The target was a YCII-related domain-containing protein.

Target sequence: MATEQYFIIVPDLPSAPRLAVRPKHFAKISQESPTSLPRTLFGGAYLSSQPTPEATSTPEKWPFAGSSLVLELPAGSGEGAVKEWLKNDPYSTGGVWDWENARIFKFKAGVSNVKELSTGGAAAVATASGDGETEA

Starting binder sequence: SEEERIERRLRRLFRRLDELEAEEDPDPAEVRRVRRRLRRTLRRLARLYGVLDNPLLAMFMYDPRMWAEFVEAVKEERRARQ

Here is the predicted structure of the unmutated complex.
Amino acid sequence: MATEQYFIIVPDLPSAPRLAVRPKHFAKISQESPTSLPRTLFGGAYLSSQPTPEATSTPEKWPFAGSSLVLELPAGSGEGAVKEWLKNDPYSTGGVWDWENARIFKFKAGVSNVKELSTGGAAAVATASGDGETEA
Amino acid sequence: SEEERIERRLRRLFRRLDELEAEEDPDPAEVRRVRRRLRRTLRRLARLYGVLDNPLLAMFMYDPRMWAEFVEAVKEERRARQ
């Protein structure tokens, strides 16, 4: 099946309750099927500053400013489908994401050195690049 | 069931943690031990719901109570998908 990818940057709203909503956000992502679309290929929070050495052991207190992610959808879905996906995320319904100010870019993945996270699909295959992982 | 056994263990461990947190000067080693057991037990419960072991997720869900909220949210998400 032909697919397309989008790179997304979505800032947090002022005083966003990110830590309180984060369990629901990750629960949604953790239940995404690696064989169904739409799916998250990569995701993470971006920060307003790098954490101090003292803060590295308390990541829940890091200065989160928003999220960045790569979403894969069926070809022809378009930016509107991405916006709807963002709107329906627990971070949006829970008052974390400023989804109206999200930046959405058509994306072509080039390189990945990110260790496998919660997917098991495309990102894992890209990082495996040679051997070590069993075929998916 | 395995889920019921794990949940009973979680209730015991959270009770123990509550007791330690109510003490004026709890033994730090005992607190660390109970928290470690809680995280391991919650991770096992999450695996029953198809959540893969992910070091970055564990880093963001450091607090056992936040882990418990995560597991409850996974239950809700699975129910919604059925």

All structures here were modeled, and every effect on binding is a prediction drawn from them, not a measurement.

## Mutant 1: M66G

M66, in the binder's fourth helix, grazed target L19, R22 and P23. M66G was predicted to weaken binding, and the starting design remained the baseline. The mutant could not be placed reliably on the target. Glycine has no side chain and favors flexibility, so the mutation may have both removed contact and loosened the helix.

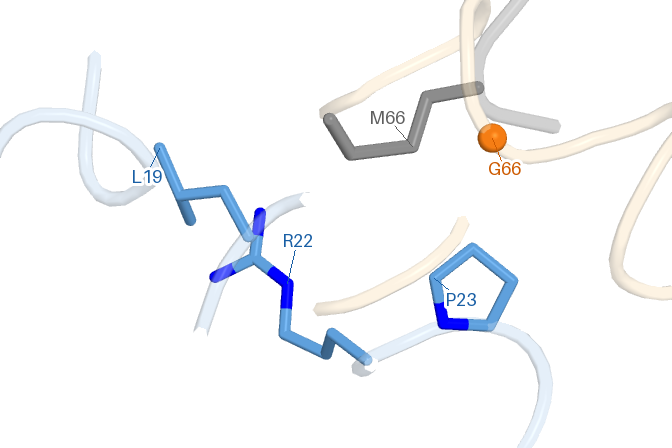
M66G beside target L19, R22 and P23, with the old side chain gray, the new residue orange and the target's residues blue. Throughout, dashed lines are the polar contacts of just the one model drawn; a bond that most other predictions lack is treated as absent in the text.

## Mutant 2: N54Q, L57V, M61Q, F70V

Binder N54, in a loop, had no lasting contact. L57 in helix 3 touched target F26, loop residue M61 touched R22 and F26, and F70 in helix 4 covered P23, F26 and A27. The mutant's predicted grip was looser than before, and it was dropped. Its position was uncertain. Shrinking or making polar three hydrophobic side chains around target F26 probably eroded the packing there.

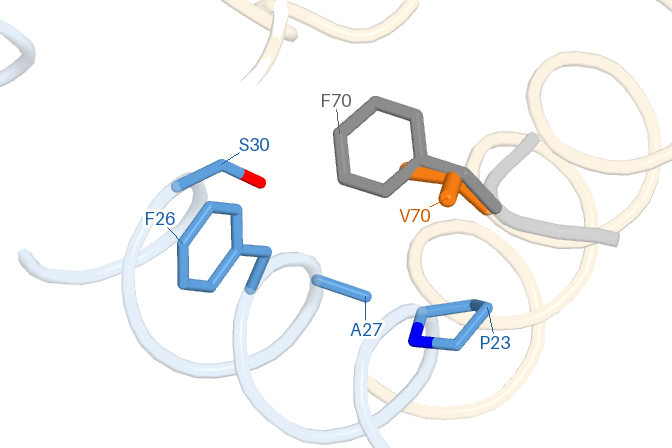
F70V, laid onto the baseline pose, near target P23, F26, A27 and S30.

## Mutant 3: P28E, L56I, M59E, M61E

Binder P28, in helix 2, made no steady contact. In helix 3, L56 touched target L117 and M59 brushed target P59, while M61 lay against R22 and F26. With these mutations, affinity was expected to increase, and all four entered the baseline.

The binder shifted. I56 now packed against target F26, and E59 formed a salt bridge with target R22; E28 and E61 had no persistent partners. Pairing a carboxylate with that arginine is a plausible source of the gain, but no mutation was tested alone.

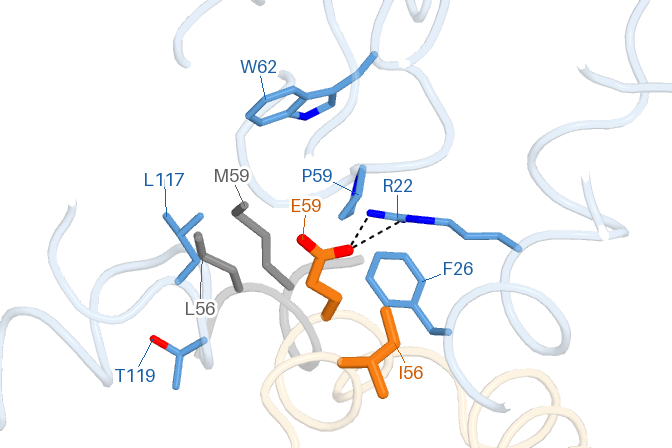
M59E and L56I, with target R22, F26, P59 and L117 among the residues shown.

## Mutant 4: P55A, E59R, E77D, R78Y

Binder P55, in helix 3, rested on target L117 and S118, and E59 paired with R22. In helix 4, E77 touched target K28 and Q31, and R78 hydrogen-bonded to Q31. In short, binding was likely much worse, so the baseline stood. No dependable pose emerged. E59R replaced an attraction to R22 with a probable repulsion, though the other mutations could also have contributed.

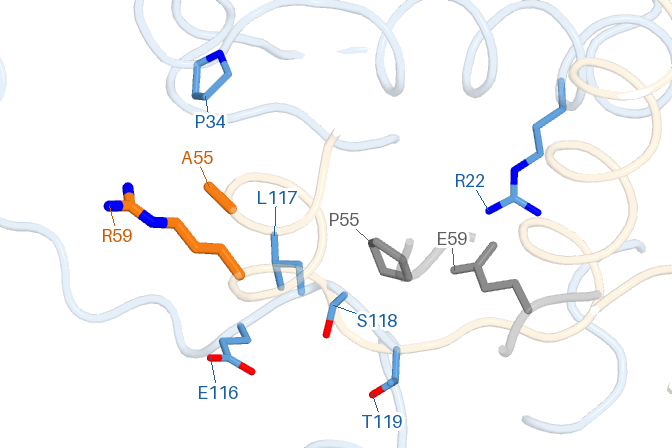
E59R and P55A, superimposed on the baseline pose, with target R22, L117 and S118.

## Mutant 5: Y62N, E77T

Binder Y62, in the loop before helix 4, touched target S57, and E77 lay along K28 and Q31. The pair was predicted to weaken binding greatly and was discarded. The model could not settle on a placement. Both replacements were shorter and may have failed to reach their partners; threonine is also a poorer helix former than glutamate.

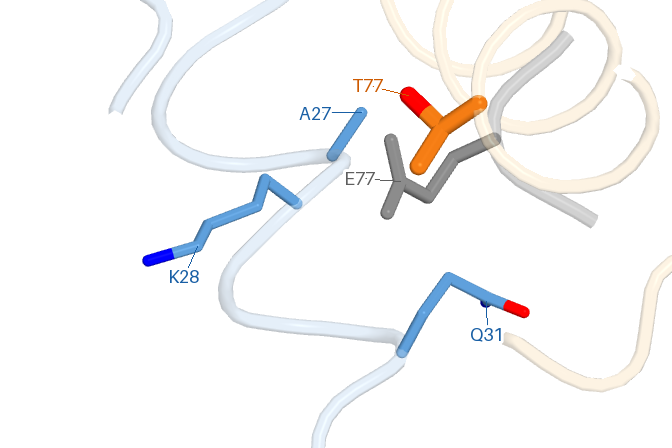
E77T near target A27, K28 and Q31.

## Mutant 6: R32A, E69A

Binder R32, in helix 2, had no regular target contact, while E69 in helix 4 touched target P23. This mutant's modeled grip was tighter than before, and it became the baseline. The pose moved, with A69 still against P23 and A32 still out of contact. A small nonpolar methyl group may suit the proline ring better than a carboxylate, and alanine favors helices, but the two effects were not separated.

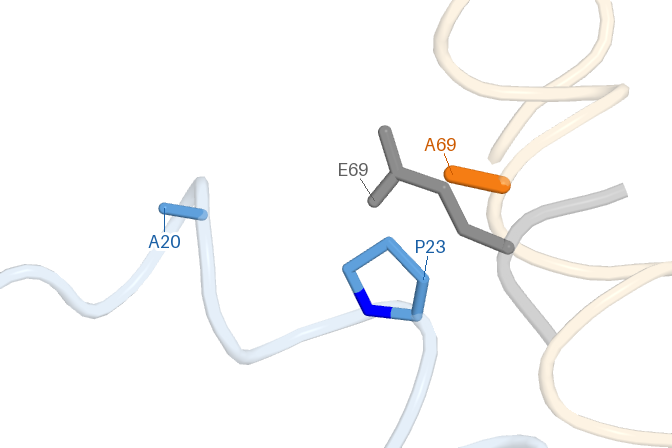
E69A beside target A20 and P23.

## Mutant 7: F70N, R78V

Binder F70 now lay over target F26, A27 and S30, and R78 still hydrogen-bonded to Q31. Affinity was expected to fall sharply with these mutations, and neither was kept. The complex had no trustworthy arrangement. Asparagine would cover a largely nonpolar patch poorly, and valine cannot supply arginine's side-chain hydrogen bond.

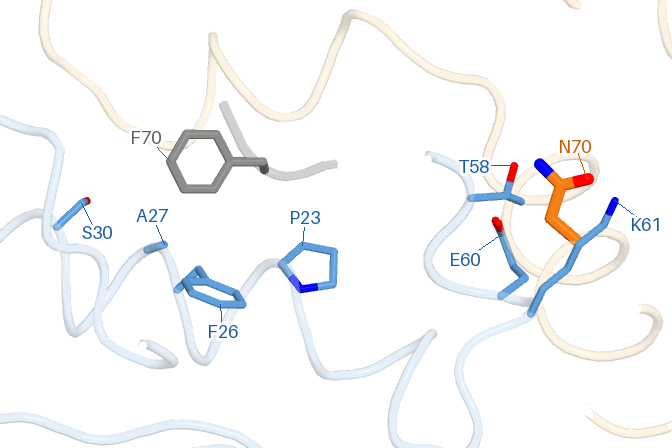
F70N, overlaid on the baseline pose, with nearby target residues including F26, A27 and S30.

## Mutant 8: P55M, F70I

Binder P55 had no stable contact in this baseline, whereas F70 touched target F26, A27 and S30. The forecast was much worse binding, and the baseline was retained. The mutant's placement was unreliable. Isoleucine preserved hydrophobicity, so the size and flat shape of the ring may have mattered, although P55M could have been responsible instead.

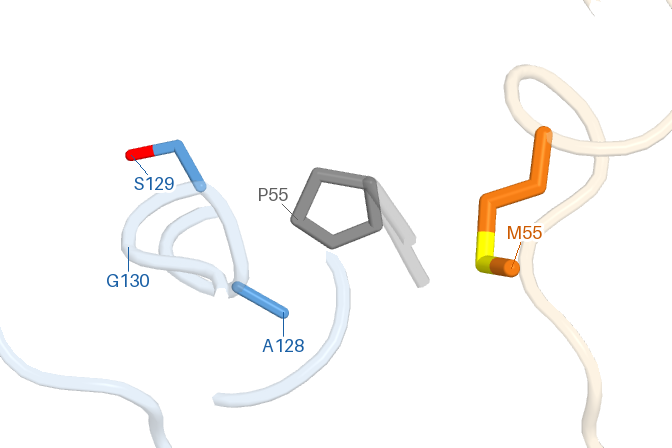
P55M, set onto the baseline pose, near target A128, S129 and G130.

## Mutant 9: L57M

Binder L57, in helix 3, no longer held any steady contact with the target. L57M was predicted to strengthen binding and was carried forward. M57 made no lasting contact either, so the contacts did not explain the gain. The flexible methionine might have fitted better within the binder itself.

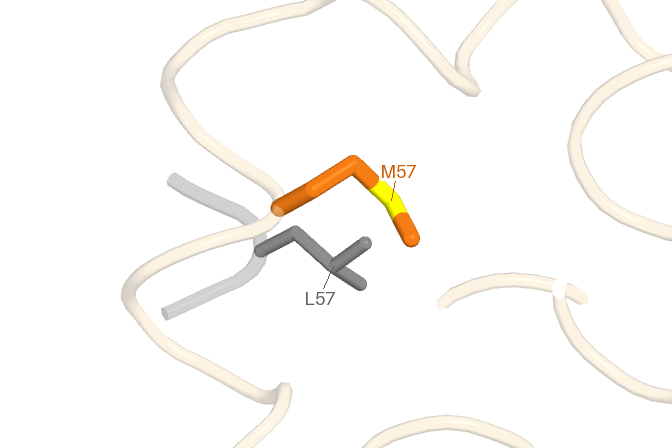
L57M, with no target residue close enough to be drawn.

## Mutant 10: P55E, Y62F, M66G, V74A

Binder P55 still lacked a partner. Y62 now packed against target P59 and E60 and hydrogen-bonded to E60, while in helix 4, M66 touched P23 and V74 touched A27. The predicted grip was far looser than before, and the mutant was set aside. It found no convincing pose. Phenylalanine lacks tyrosine's hydrogen-bonding hydroxyl, V74A removed packing surface, and M66G had already been unfavorable alone.

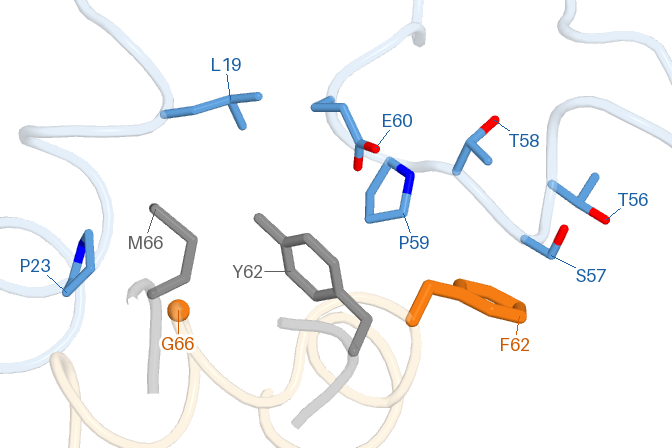
Y62F and M66G, with target L19, P23, P59 and E60 among the residues shown.

## Mutant 11: A69Y, R78I

Binder A69 sat against target P23, and R78 hydrogen-bonded to Q31. With both replaced, affinity was expected to decrease steeply, so the baseline stayed. The model gave no firm placement. Tyrosine may have crowded P23, and isoleucine offered Q31 no polar side chain.

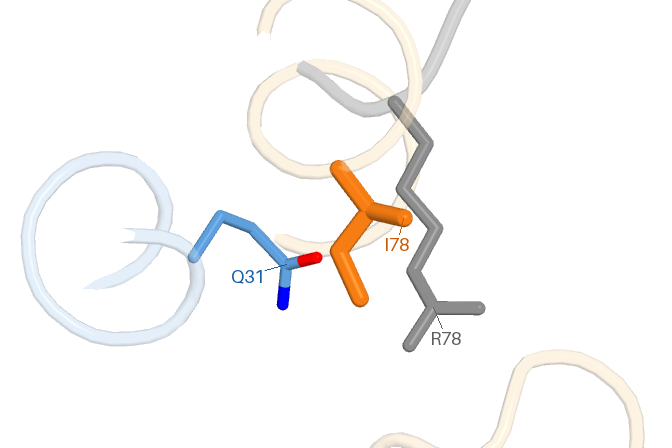
R78I, laid onto the baseline pose, beside target Q31.

## Mutant 12: Y62S

Binder Y62 lay against target P59 and E60, with a hydrogen bond to the latter. The short version for Y62S was likely worse binding, and tyrosine was retained. S62 kept no steady contact. Serine also carries a hydroxyl, so this single mutation suggested that the position needed tyrosine's reach and ring surface, not merely a polar group.

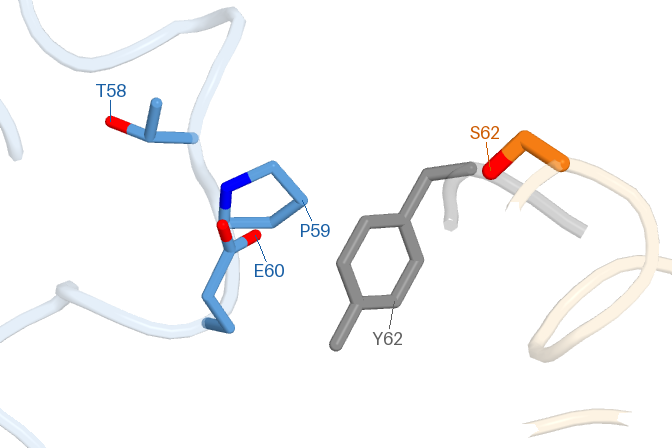
Y62S near target T58, P59 and E60.

## Mutant 13: E72A

Binder E72, in helix 4, had no consistent target contact. E72A was predicted to strengthen binding and joined the baseline. A72 also stayed clear of the target, but binder P55 gained a contact with target T127. The benefit was presumably indirect, perhaps from a steadier helix or the removal of a negative charge.

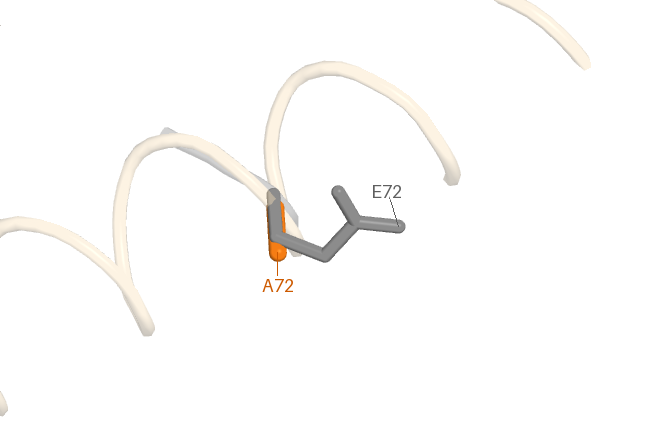
E72A, with no target residue near enough to appear.

## Mutant 14: A69L, F70S

Binder A69 touched target P23, and its neighbor F70 covered F26 and A27. The mutant's computed grip was much looser than before, and it was not adopted. Its pose was indeterminate. Serine removed the aromatic surface facing F26, while leucine added bulk where there may have been little room.

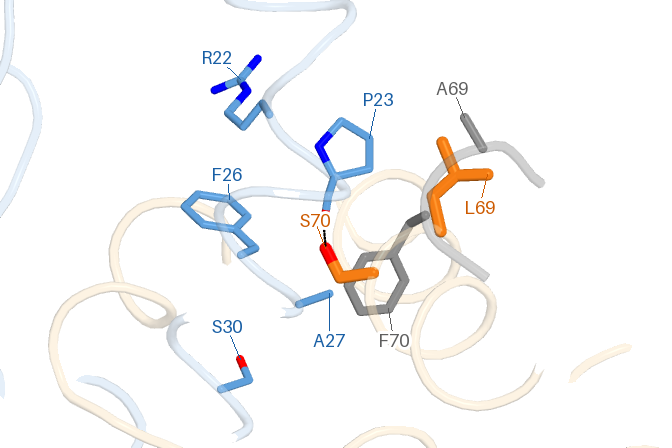
F70S and A69L with target R22, P23, F26, A27 and S30.

## Mutant 15: P55S, E59W, A73W, V74H

Binder P55 now touched target A126 and T127, and E59 paired with R22 while touching F26. In helix 4, A73 met target K24 and V74 met A27. Affinity was expected to drop greatly, and the baseline was unchanged. No reliable complex was obtained. E59W removed the charge needed for the salt bridge, and large rings at 73 and 74 may have pushed the two helices apart across the interface.

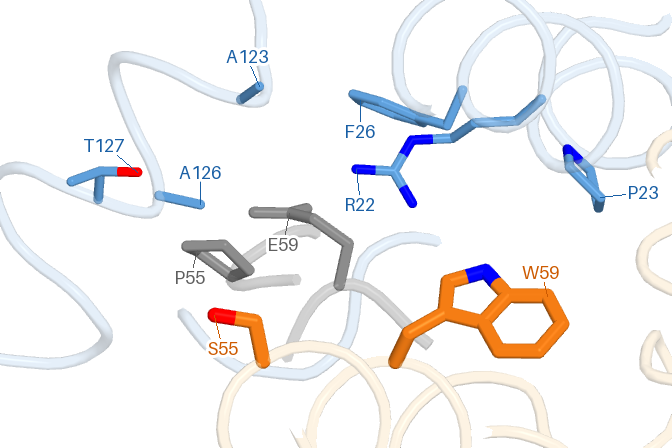
E59W and P55S, superimposed on the baseline pose, with target residues including R22, F26, A126 and T127.

## Mutant 16: I56Y, A69F, A73W, E77Q

Binder I56 nestled against target F26, I29 and S30. A69 touched P23, A73 touched K24, and E77 touched K28 and Q31. In brief, binding was likely far worse, and the mutations were dropped. The binder's location was again uncertain. Three new aromatic side chains probably overfilled the interface, and E77Q removed a negative charge near target K28.

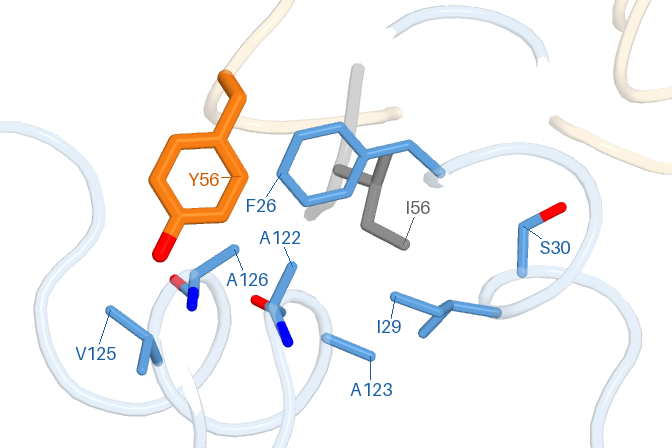
I56Y, overlaid on the baseline pose, with target F26, I29 and S30 among its neighbors.

## Mutant 17: E77F

Binder E77 lay against target K28 and Q31. E77F was predicted to weaken binding severely, so glutamate stayed.

F77 actually touched more of the target: K24, A27, K28 and Q31. However, the binder shifted, P55 lost target T127, and I56 lost target I29 and S30. The ring apparently gained local contact at the expense of helix 3, and it also gave up a charge suited to the nearby lysines.

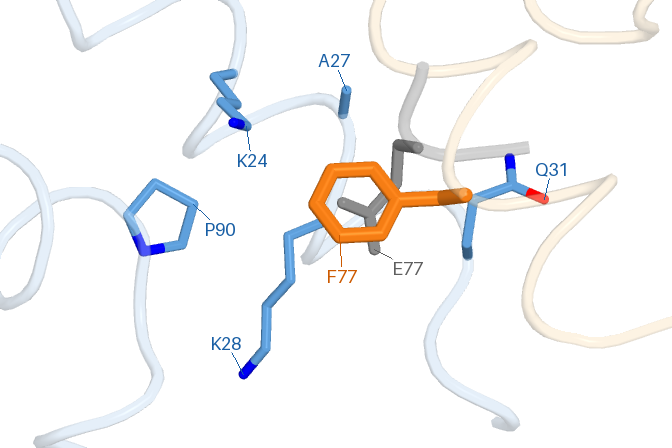
E77F with target K24, A27, K28, Q31 and P90.

## Mutant 18: I56T, Y62E, E77Y, R81Y

Binder I56 touched target F26, I29 and S30, Y62 engaged P59 and E60, and E77 touched K28 and Q31. R81, in helix 4, hydrogen-bonded to the backbone of target Q31. The predicted grip was far looser than before, and the baseline held. No pose was well supported. E62 may have repelled target E60, threonine offered less hydrophobic surface, and the tyrosines displaced two charged contacts.

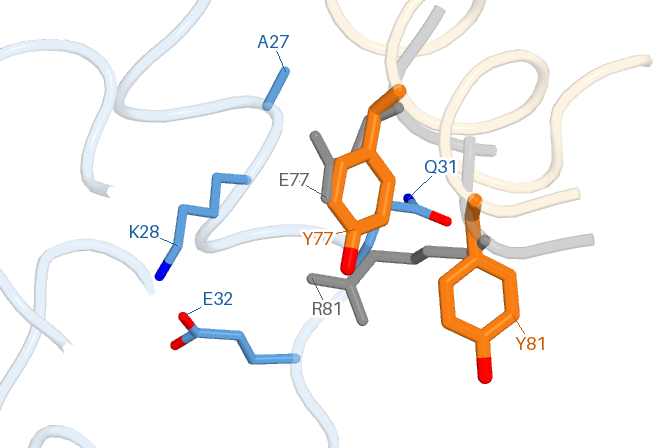
E77Y and R81Y, set onto the baseline pose, near target A27, K28, Q31 and E32.

## What the predictions favored

The best design was mutant 13, which carried P28E, R32A, L56I, L57M, M59E, M61E, E69A and E72A. It had a confidently modeled interface and was predicted to bind far better than the start.

Final binder sequence: SEEERIERRLRRLFRRLDELEAEEDPDEAEVARVRRRLRRTLRRLARLYGVLDNPIMAEFEYDPRMWAAFVAAVKEERRARQ

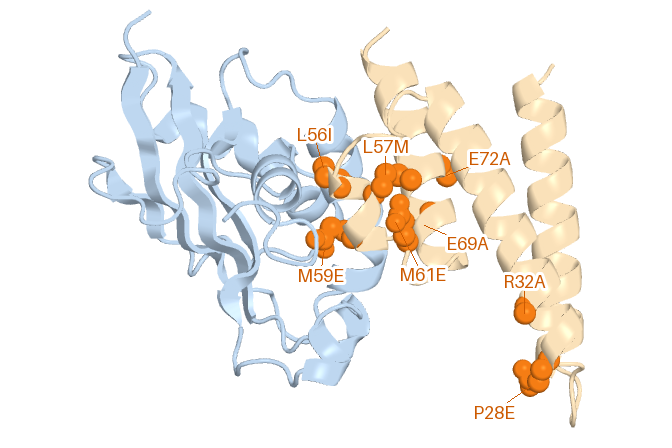
The final complex, with the target pale blue, the binder pale orange and the side chains that differ from the start as orange spheres.

The predictions favored a binder fitted closely to the target helix running from R22 to Q31. Hydrophobic binder residues I56, F60 and F70 surrounded target F26, while an acidic side chain at 59 paired with target R22. Along helix 4, M66 and A69 met target P23, and compact A73 and V74 met K24 and A27. Farther along, the long, charged E77, R78 and R81 gathered around target Q31. At the edges, binder Y62 reached target P59 and E60, and binder P55 rested on target A126 and T127.

Single mutations argued for methionine at 57 and alanine at 72, both outside the interface, and against glycine at 66, serine at 62 and phenylalanine at 77. Evidence from combined mutations was less direct, and F60 was never varied. Those combinations suggested keeping the aromatic ring at 70, the negative charge at 59 and the arginine at 78, and avoiding bulky side chains at 69 and 73.